The target is a Roadblock/LAMTOR2 domain-containing protein from Vulcanisaeta.

Target sequence: MESSVGKEVVDTLEEFMSRVFPDIVGALVVRRDGLPVAFKVSNEFNAKVVSAMVAIARGTIDRLGVELSLGEPAISIVQYTKDTLLIAPLSKDLILTAIAKPEPNLGLILLEIEKLKDKLTKILIE

Starting minibinder: NNSESIDNPKDIKAVQKALKRFLKTLLKSGAVSEEEFKYLKERVEKAKNDKDFAKVIKAIGKI

Backbone model:
Amino acid sequence: MESSVGKEVVDTLEEFMSRVFPDIVGALVVRRDGLPVAFKVSNEFNAKVVSAMVAIARGTIDRLGVELSLGEPAISIVQYTKDTLLIAPLSKDLILTAIAKPEPNLGLILLEIEKLKDKLTKILIE
Amino acid sequence: NNSESIDNPKDIKAVQKALKRFLKTLLKSGAVSEEEFKYLKERVEKAKNDKDFAKVIKAIGKI
């Protein structure tokens, strides 16, 4: 019987969501080419669509940094009228994504994202 | 453990729809020409597996 790395990642995403409850309604690990690695999202979201669109957005954010000589993105936050989207680098090839309620506790979420990145790096990259 | 793959018809259609909508906005804004739009739209419509989708998503992301 084989332990699933994917399950460990999903469990870790769920822990993150519980630590910032109830502000986060989706958490995903996404490849730079738009394919999902692991996710826990509420039913109104299609994780495959989210992953594809986030990867495209990240590519544009990267280009913006290059063209304006701003360097590499550390965190991207878009507060839409309905939800807040957070996009953070996890590694060269992986993106961490969170979907939050419209006015979340952003300070707590950002703190917990750094802890989440450390945990996920140990599971996926090391 | 293939739940993350874009391999069932519902997911294929959902991703294709989202990508085609996005390409349409790029055409309207002038970010792509009509020729580029038709080319990328065809690649989206012909995508049948993760490899196809990863390639076309990457191409769109470079615009």

All structures and binding outcomes here were computed, not measured.

Round 1 tried F53Y in the binder's third helix. The starting design had no reliable placement on the target, so Phe53 had no assignable partners. F53Y — predicted call: worse. The added hydroxyl left the placement unresolved, and the start remained the reference, the design to beat.

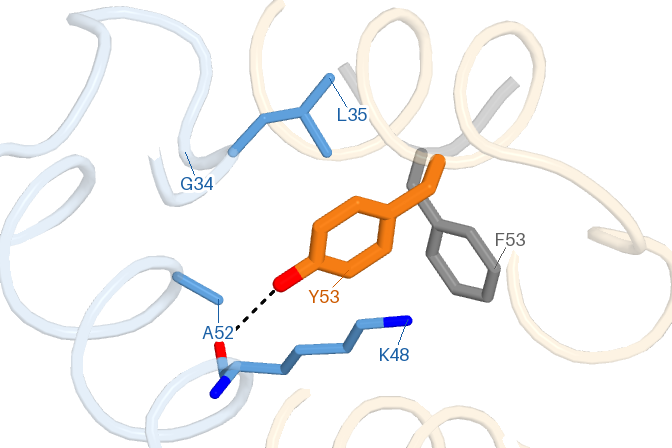
F53Y near target Gly34, Leu35, Lys48 and Ala52, with the old side chain gray, the new one orange and target residues blue. The close-ups each come from a single predicted structure, whose polar contacts are dashed; the text counts only contacts that most of the models share.

Round 2 paired N1H at the N-terminus with D50W in helix 3, again without known contacts. The way I see it, the pair was a predicted loss for binding. The pose stayed uncertain, leaving no contacts to explain why.

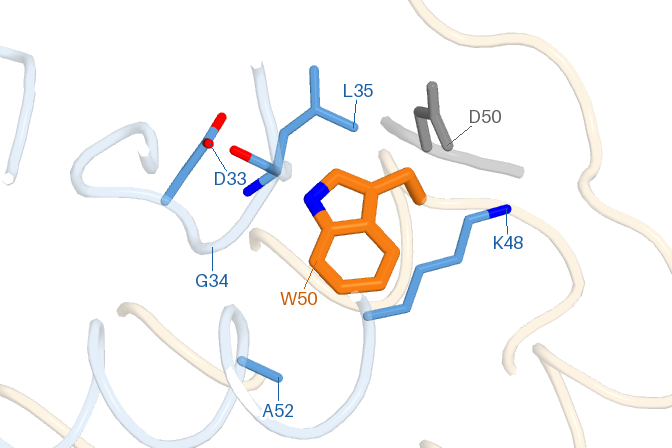
D50W near target Asp33, Leu35 and Lys48.

Round 3 made K62A near the end of helix 3, where the lysine's partners were likewise unknown. With this mutation, predicted binding went up, and it became the reference. The binder now had a readable pose, though Ala62 made no consistent target contact. Removing a positive charge near target Arg63 may have eased repulsion.

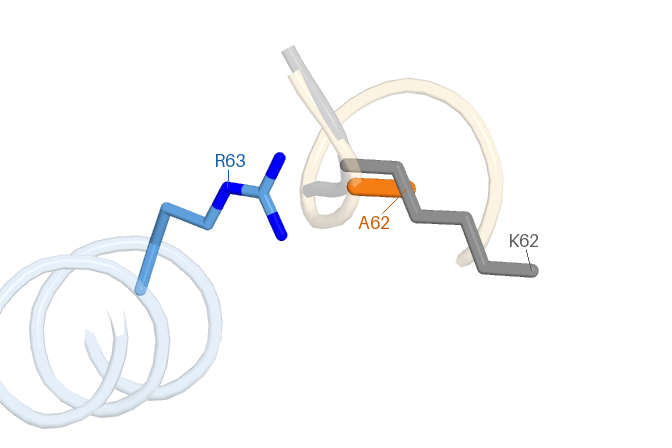
K62A beside target Arg63.

Round 4 tested A54R in helix 3, where the alanine rested against target Asp33 and Leu35. The predicted call: far worse. The binder no longer docked convincingly. Arginine might seem a natural partner for Asp33, but I suspect it was too bulky for this spot.

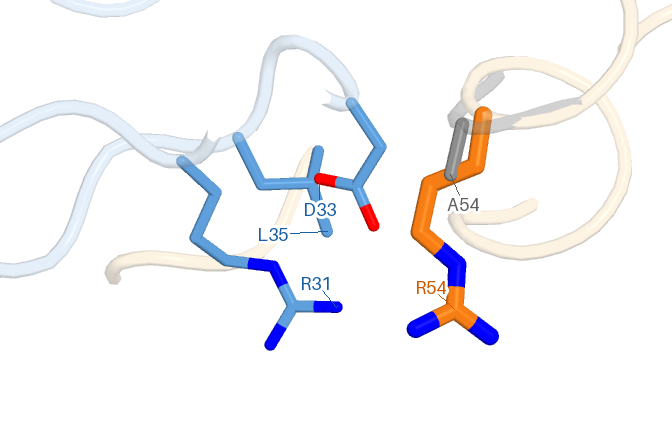
A54R with target Arg31, Asp33 and Leu35.

Round 5 put L19Q into helix 1, replacing a leucine that only grazed target Met53 and Ile56. I read the prediction as a large loss for binding. No dependable pose remained. Leu19 may have supported the binder's own hydrophobic core, a job that suits polar glutamine poorly.

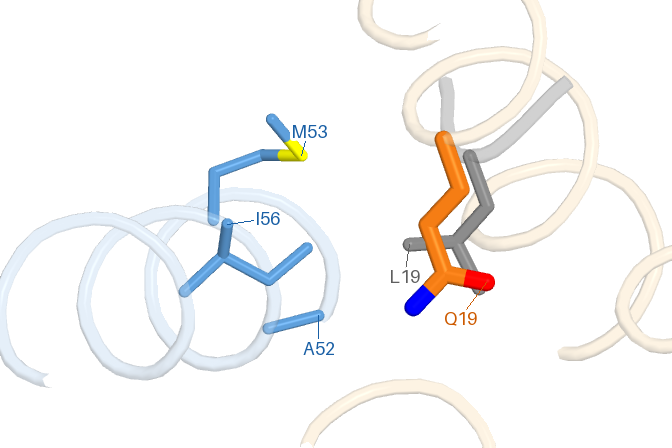
L19Q with target Ala52, Met53 and Ile56.

Round 6 combined V15M and I60S. Val15 in helix 1 sat against target Lys48 and Val49, and Ile60 in helix 3 against target Ile56. With both mutations, predicted binding dropped sharply. The placement became uncertain; methionine could have crowded one contact, serine could have stripped away the other, or both.

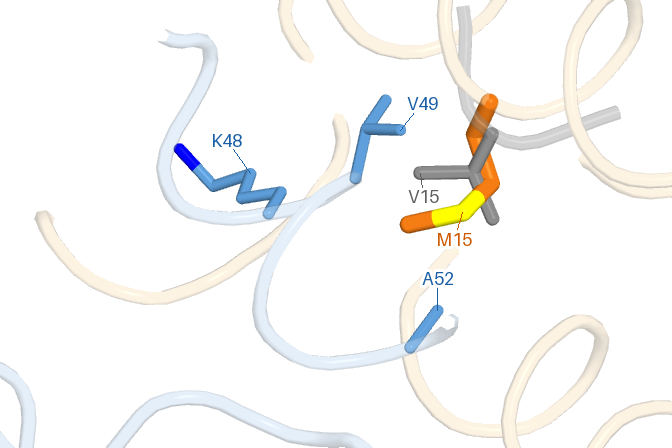
V15M with target Lys48, Val49 and Ala52.

Round 7 made D50A and K58L in helix 3, where Asp50 leaned on target Leu35 and Lys58 brushed target Asp33. The computed call: far worse. With no trustworthy pose and two simultaneous changes, I couldn't assign the blame.

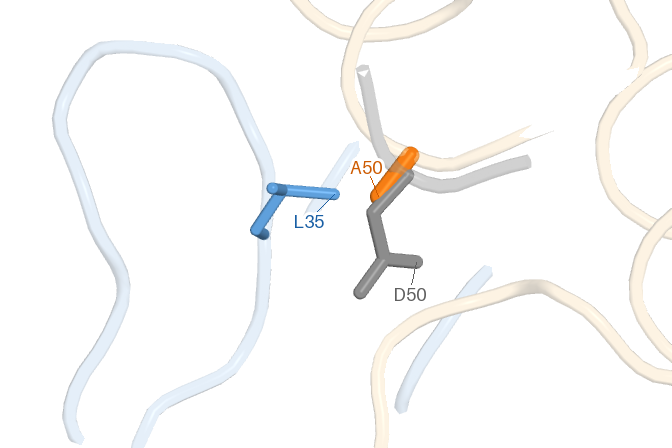
D50A beside target Leu35.

Round 8 tried A54S and K58M, changing the alanine against target Asp33 and Leu35 and the lysine at the edge of Asp33. As I see it, this was a predicted gain, and both mutations joined the reference. Ser54 hydrogen-bonded to Asp33 and Met58 packed against it, while binder Ile57 lost its contact there. A small hydroxyl plausibly suited the carboxylate without arginine's bulk, though neither mutation was tested alone.

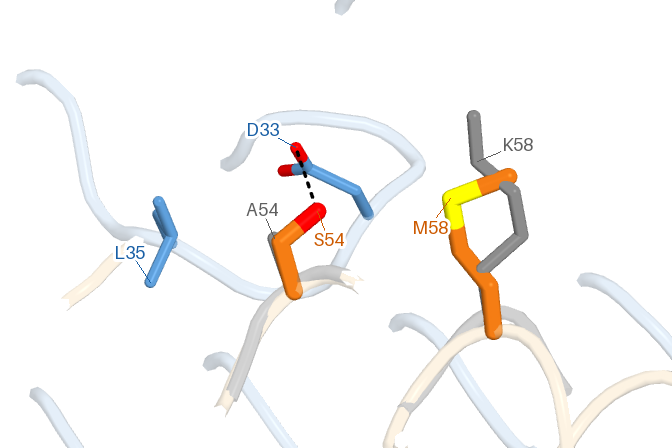
A54S and K58M with target Asp33 and Leu35.

Round 9 made V44A in helix 2, at a valine with no lasting target contact. Predicted binding stayed put, and the reference kept valine. Ala44 was also off the interface. Binder Ile57 regained its contact with target Asp33, to no evident benefit.

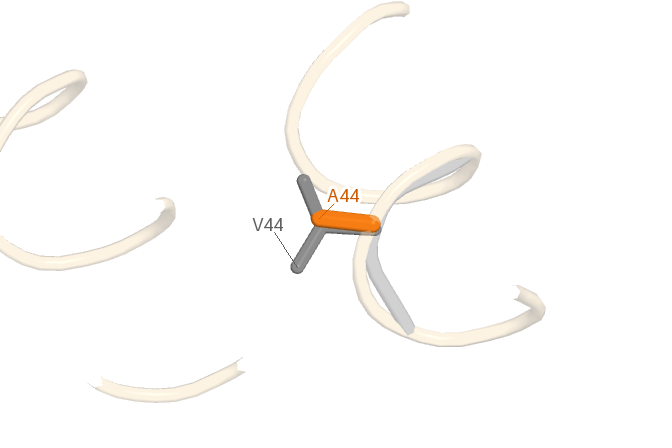
V44A, with no target residue close enough to show.

Round 10 combined F22H in helix 1 with G61R in helix 3. Phe22 lay against target Met53 and Ile56, while Gly61 made a backbone hydrogen bond to target Arg63. The predicted call: far better, and both were carried forward.

His22 kept the same partners. Arg61 retained the backbone bond and added a salt bridge to target Asp62, a hydrogen bond to the backbone of target Ala55, and packing against target Arg32, Ala55, Ile56 and Gly59. Binder Ile57 traded target Ile56 for Asp33. The arginine's reach and charge look like the main explanation, despite the nearby positive Arg32, but the pairing left each mutation's share open.

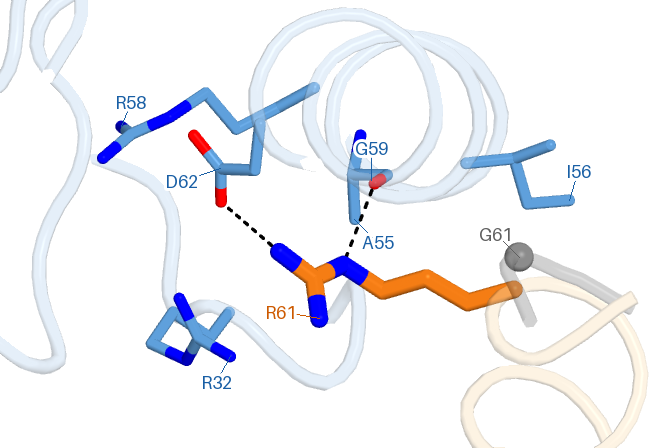
G61R with target Arg32, Ala55, Ile56, Gly59 and Asp62.

Round 11 placed E4P in the N-terminal loop, where the glutamate touched target Val37. To my eye it was a gain in modelled binding, and it entered the reference. Pro4 settled against target Pro36 instead. Its ring may have stiffened the loop while offering a compact nonpolar surface.

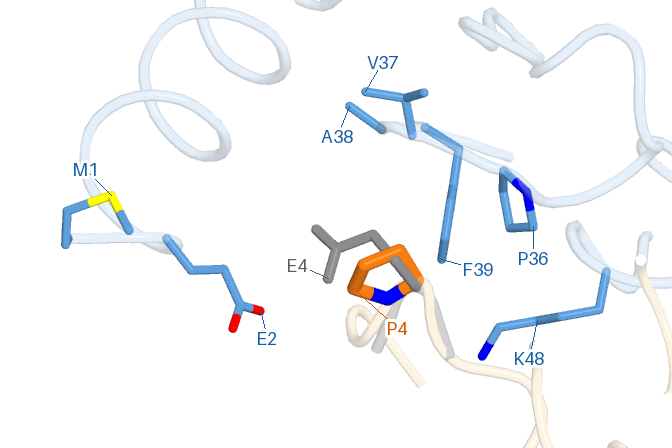
E4P with target Pro36, Val37, Phe39 and Lys48.

Round 12 took D50A alone, shortening the side chain that rested on target Leu35. In this binder, expected binding went down. Ala50 hardly reached Leu35, and although binder Ser54 picked up that contact, binder Ser5 lost its backbone hydrogen bond to target Lys48. Asp50 may have helped position the N-terminal loop.

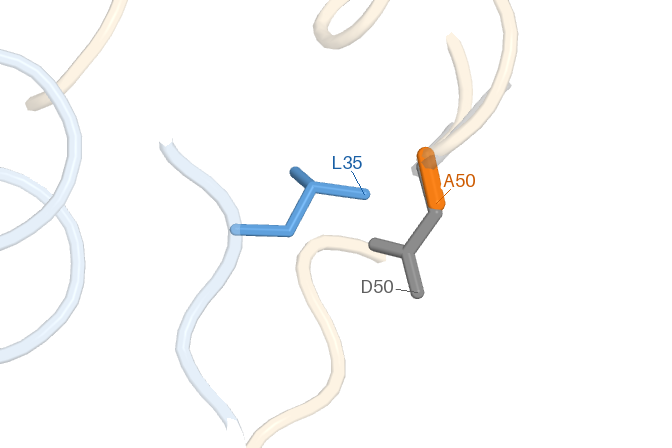
D50A next to target Leu35.

Round 13 tested M58S, at the methionine lying across target Arg32 and Asp33. M58S — predicted call: no real difference, so methionine stayed. Ser58 only skimmed Asp33, and binder Ser54 gained contact with target Leu35. Methionine's packing seemed dispensable, hinting that round 8 owed more to Ser54 or to removing Lys58.

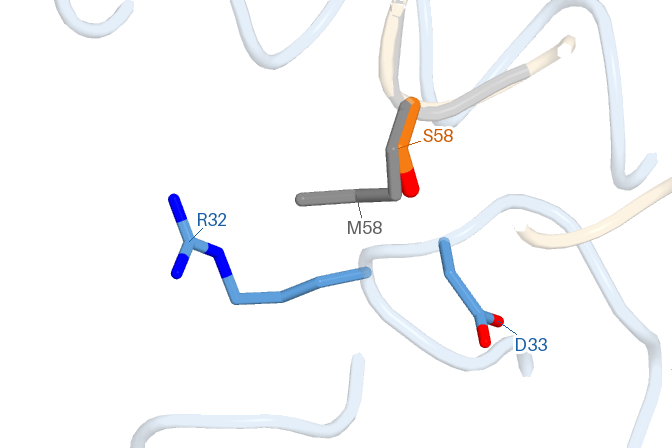
M58S with target Arg32 and Asp33.

Round 14 made A18L in helix 1, where alanine lightly touched target Val49 and Met53. The way I read it, this was a large predicted loss. Leu18 did pack against both, but binder His22 lost target Met53 and binder Arg61 lost its packing on target Ala55. The extra bulk probably wedged the binder out of position, so one fuller contact came at the cost of others.

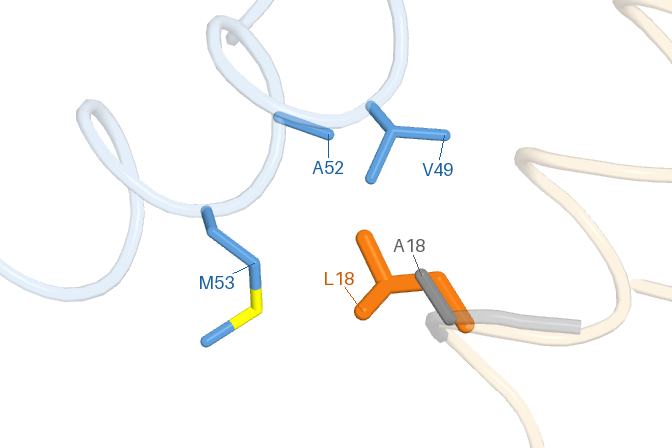
A18L with target Val49, Ala52 and Met53.

Round 15 paired N2W with M58E. Loop residue Asn2 grazed target Phe39, and Met58 covered target Arg32 and Asp33. With these two, predicted binding fell steeply. Trp2 spread over target Val5, Gly6, Val9, Val37 and Ala38, and binder Asn1 formed a backbone hydrogen bond with Phe39. However, binder Ser3 lost its backbone bond to target Lys48, and Glu58 kept only faint contacts. A displaced loop or repulsion between Glu58 and Asp33 could have been responsible.

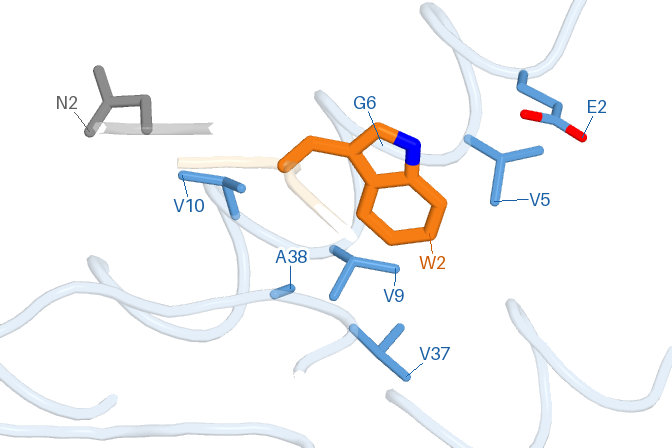
N2W with target Val5, Gly6, Val9, Val37 and Ala38, the old binder overlaid on the new pose.

Round 16 reversed two charges on helix 2 with E36K and E42K; neither glutamate had a regular target partner. The computed call: about the same, and the reference stood. The lysines also stayed clear of the target, presumably too distant to matter.

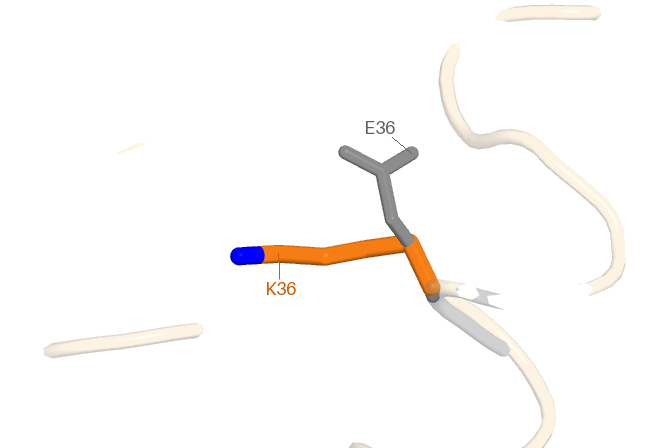
E36K, with no target residue in drawing range.

Round 17 tried S33D in a loop and K38E in helix 2, both away from the interface. I'd call the pair a non-event for predicted binding, and it wasn't kept. Neither acid found a target partner, which likely explains the indifference.

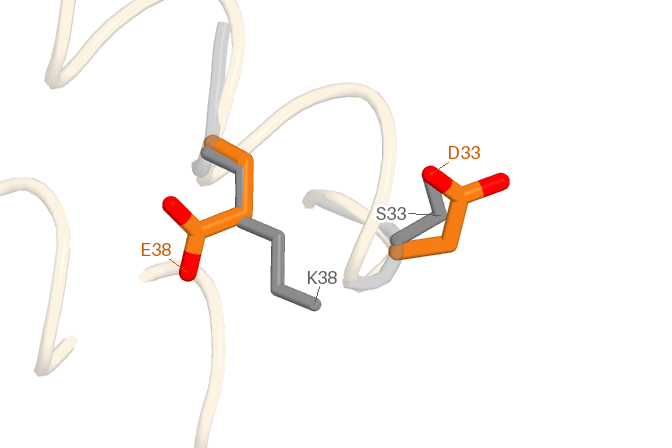
S33D and K38E, with no target residue near enough to appear.

Round 18 combined D50L and R61K. Asp50 touched target Leu35, while Arg61 bridged to target Asp62 and bonded to the target's Ala55 backbone. With both swapped, modelled binding went far down. Lys61 still lay along target Ala55, Ile56 and Gly59 and bonded to the target's Arg32 backbone, but lost the salt bridge and arginine's hydrogen bonds. Leu50 moved to target Pro36 and Lys48, while binder Ser5 and Ile6 lost their hold on Lys48, and Ile6 on Leu35 too. Either disruption could have been costly.

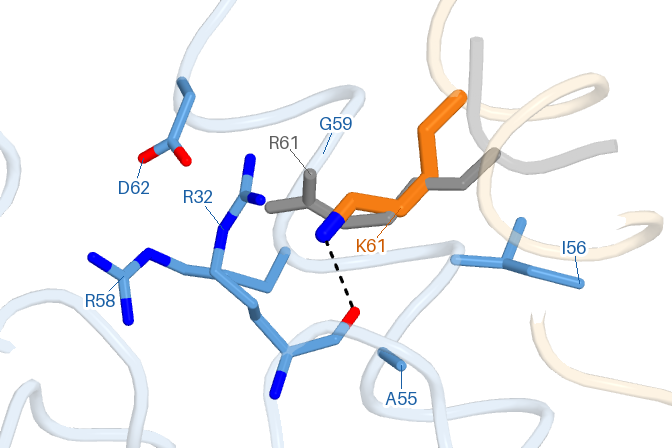
R61K with target Arg32, Ala55, Ile56, Gly59 and Asp62.

Round 19 joined N2W with S54V. Asn2 just reached target Phe39, and Ser54 hydrogen-bonded to target Asp33. The predicted call: far worse. Val54 touched target Asp33 and Leu35 but had no hydroxyl for that bond, and binder Ile57 lost Asp33. Trp2 again found the patch around target Val9 and Val37, as binder Ser3 lost target Lys48 and binder Pro4 lost target Pro36. Both N2W designs disturbed the loop, making tryptophan a suspect, though it was never isolated.

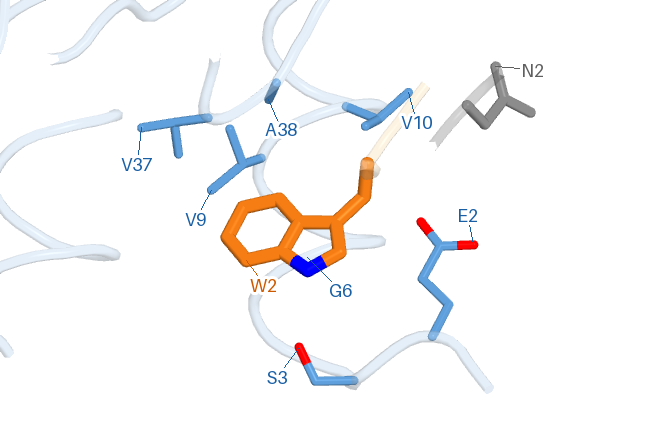
N2W with target Glu2, Gly6, Val9, Val37 and Ala38, the old binder overlaid on the new pose.

The best design was the round 11 reference, carrying E4P, F22H, A54S, K58M, G61R and K62A. It had a confidently modelled interface and far better predicted binding than the start.

Final sequence: NNSPSIDNPKDIKAVQKALKRHLKTLLKSGAVSEEEFKYLKERVEKAKNDKDFSKVIMAIRAI

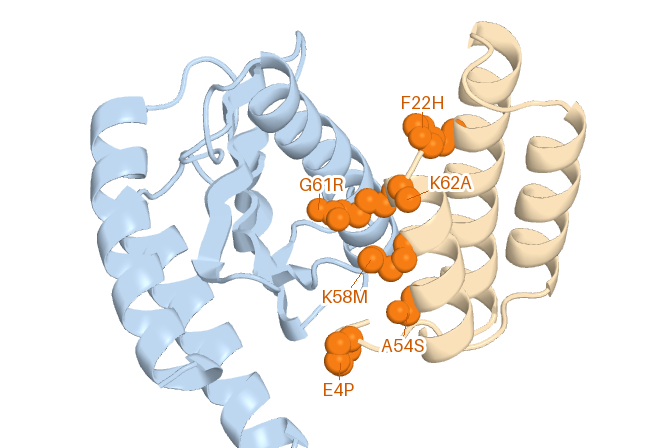
The whole final complex, with the target pale blue, the binder pale orange and side chains that differ from the start as orange spheres.

For this target, the predictions favored a helix 3 with arginine at 61, reaching target Asp62 and the Ala55 backbone, and alanine rather than lysine at 62. Along the target's Asp33 to Leu35 loop, they favored a small hydrogen-bonding serine at 54 and aspartate at 50. Binder Ile57 and Ile60 supplied nonpolar packing, and position 58 accepted methionine or serine.

On helix 1, the preferred design set Asp11 against target Asn46 and Lys48, Val15 against target Lys48 and Val49, and the His22 ring against target Met53 and Ile56, keeping 18 small and 19 hydrophobic. In the binder's N-terminal loop, Pro4 met target Pro36, Ile6 met target Leu35 and Lys48, and the Ser3 and Ser5 backbones held that same lysine.

The predictions argued against bulk at 18 or 54, glutamine at 19 and replacing Asp50, and less certainly against tryptophan at 2 or lysine at 61. Mutations in and around helix 2 made little difference, and extra hydrophobic contact did not pay when it came with the loss of the hydrogen bonds to target Lys48.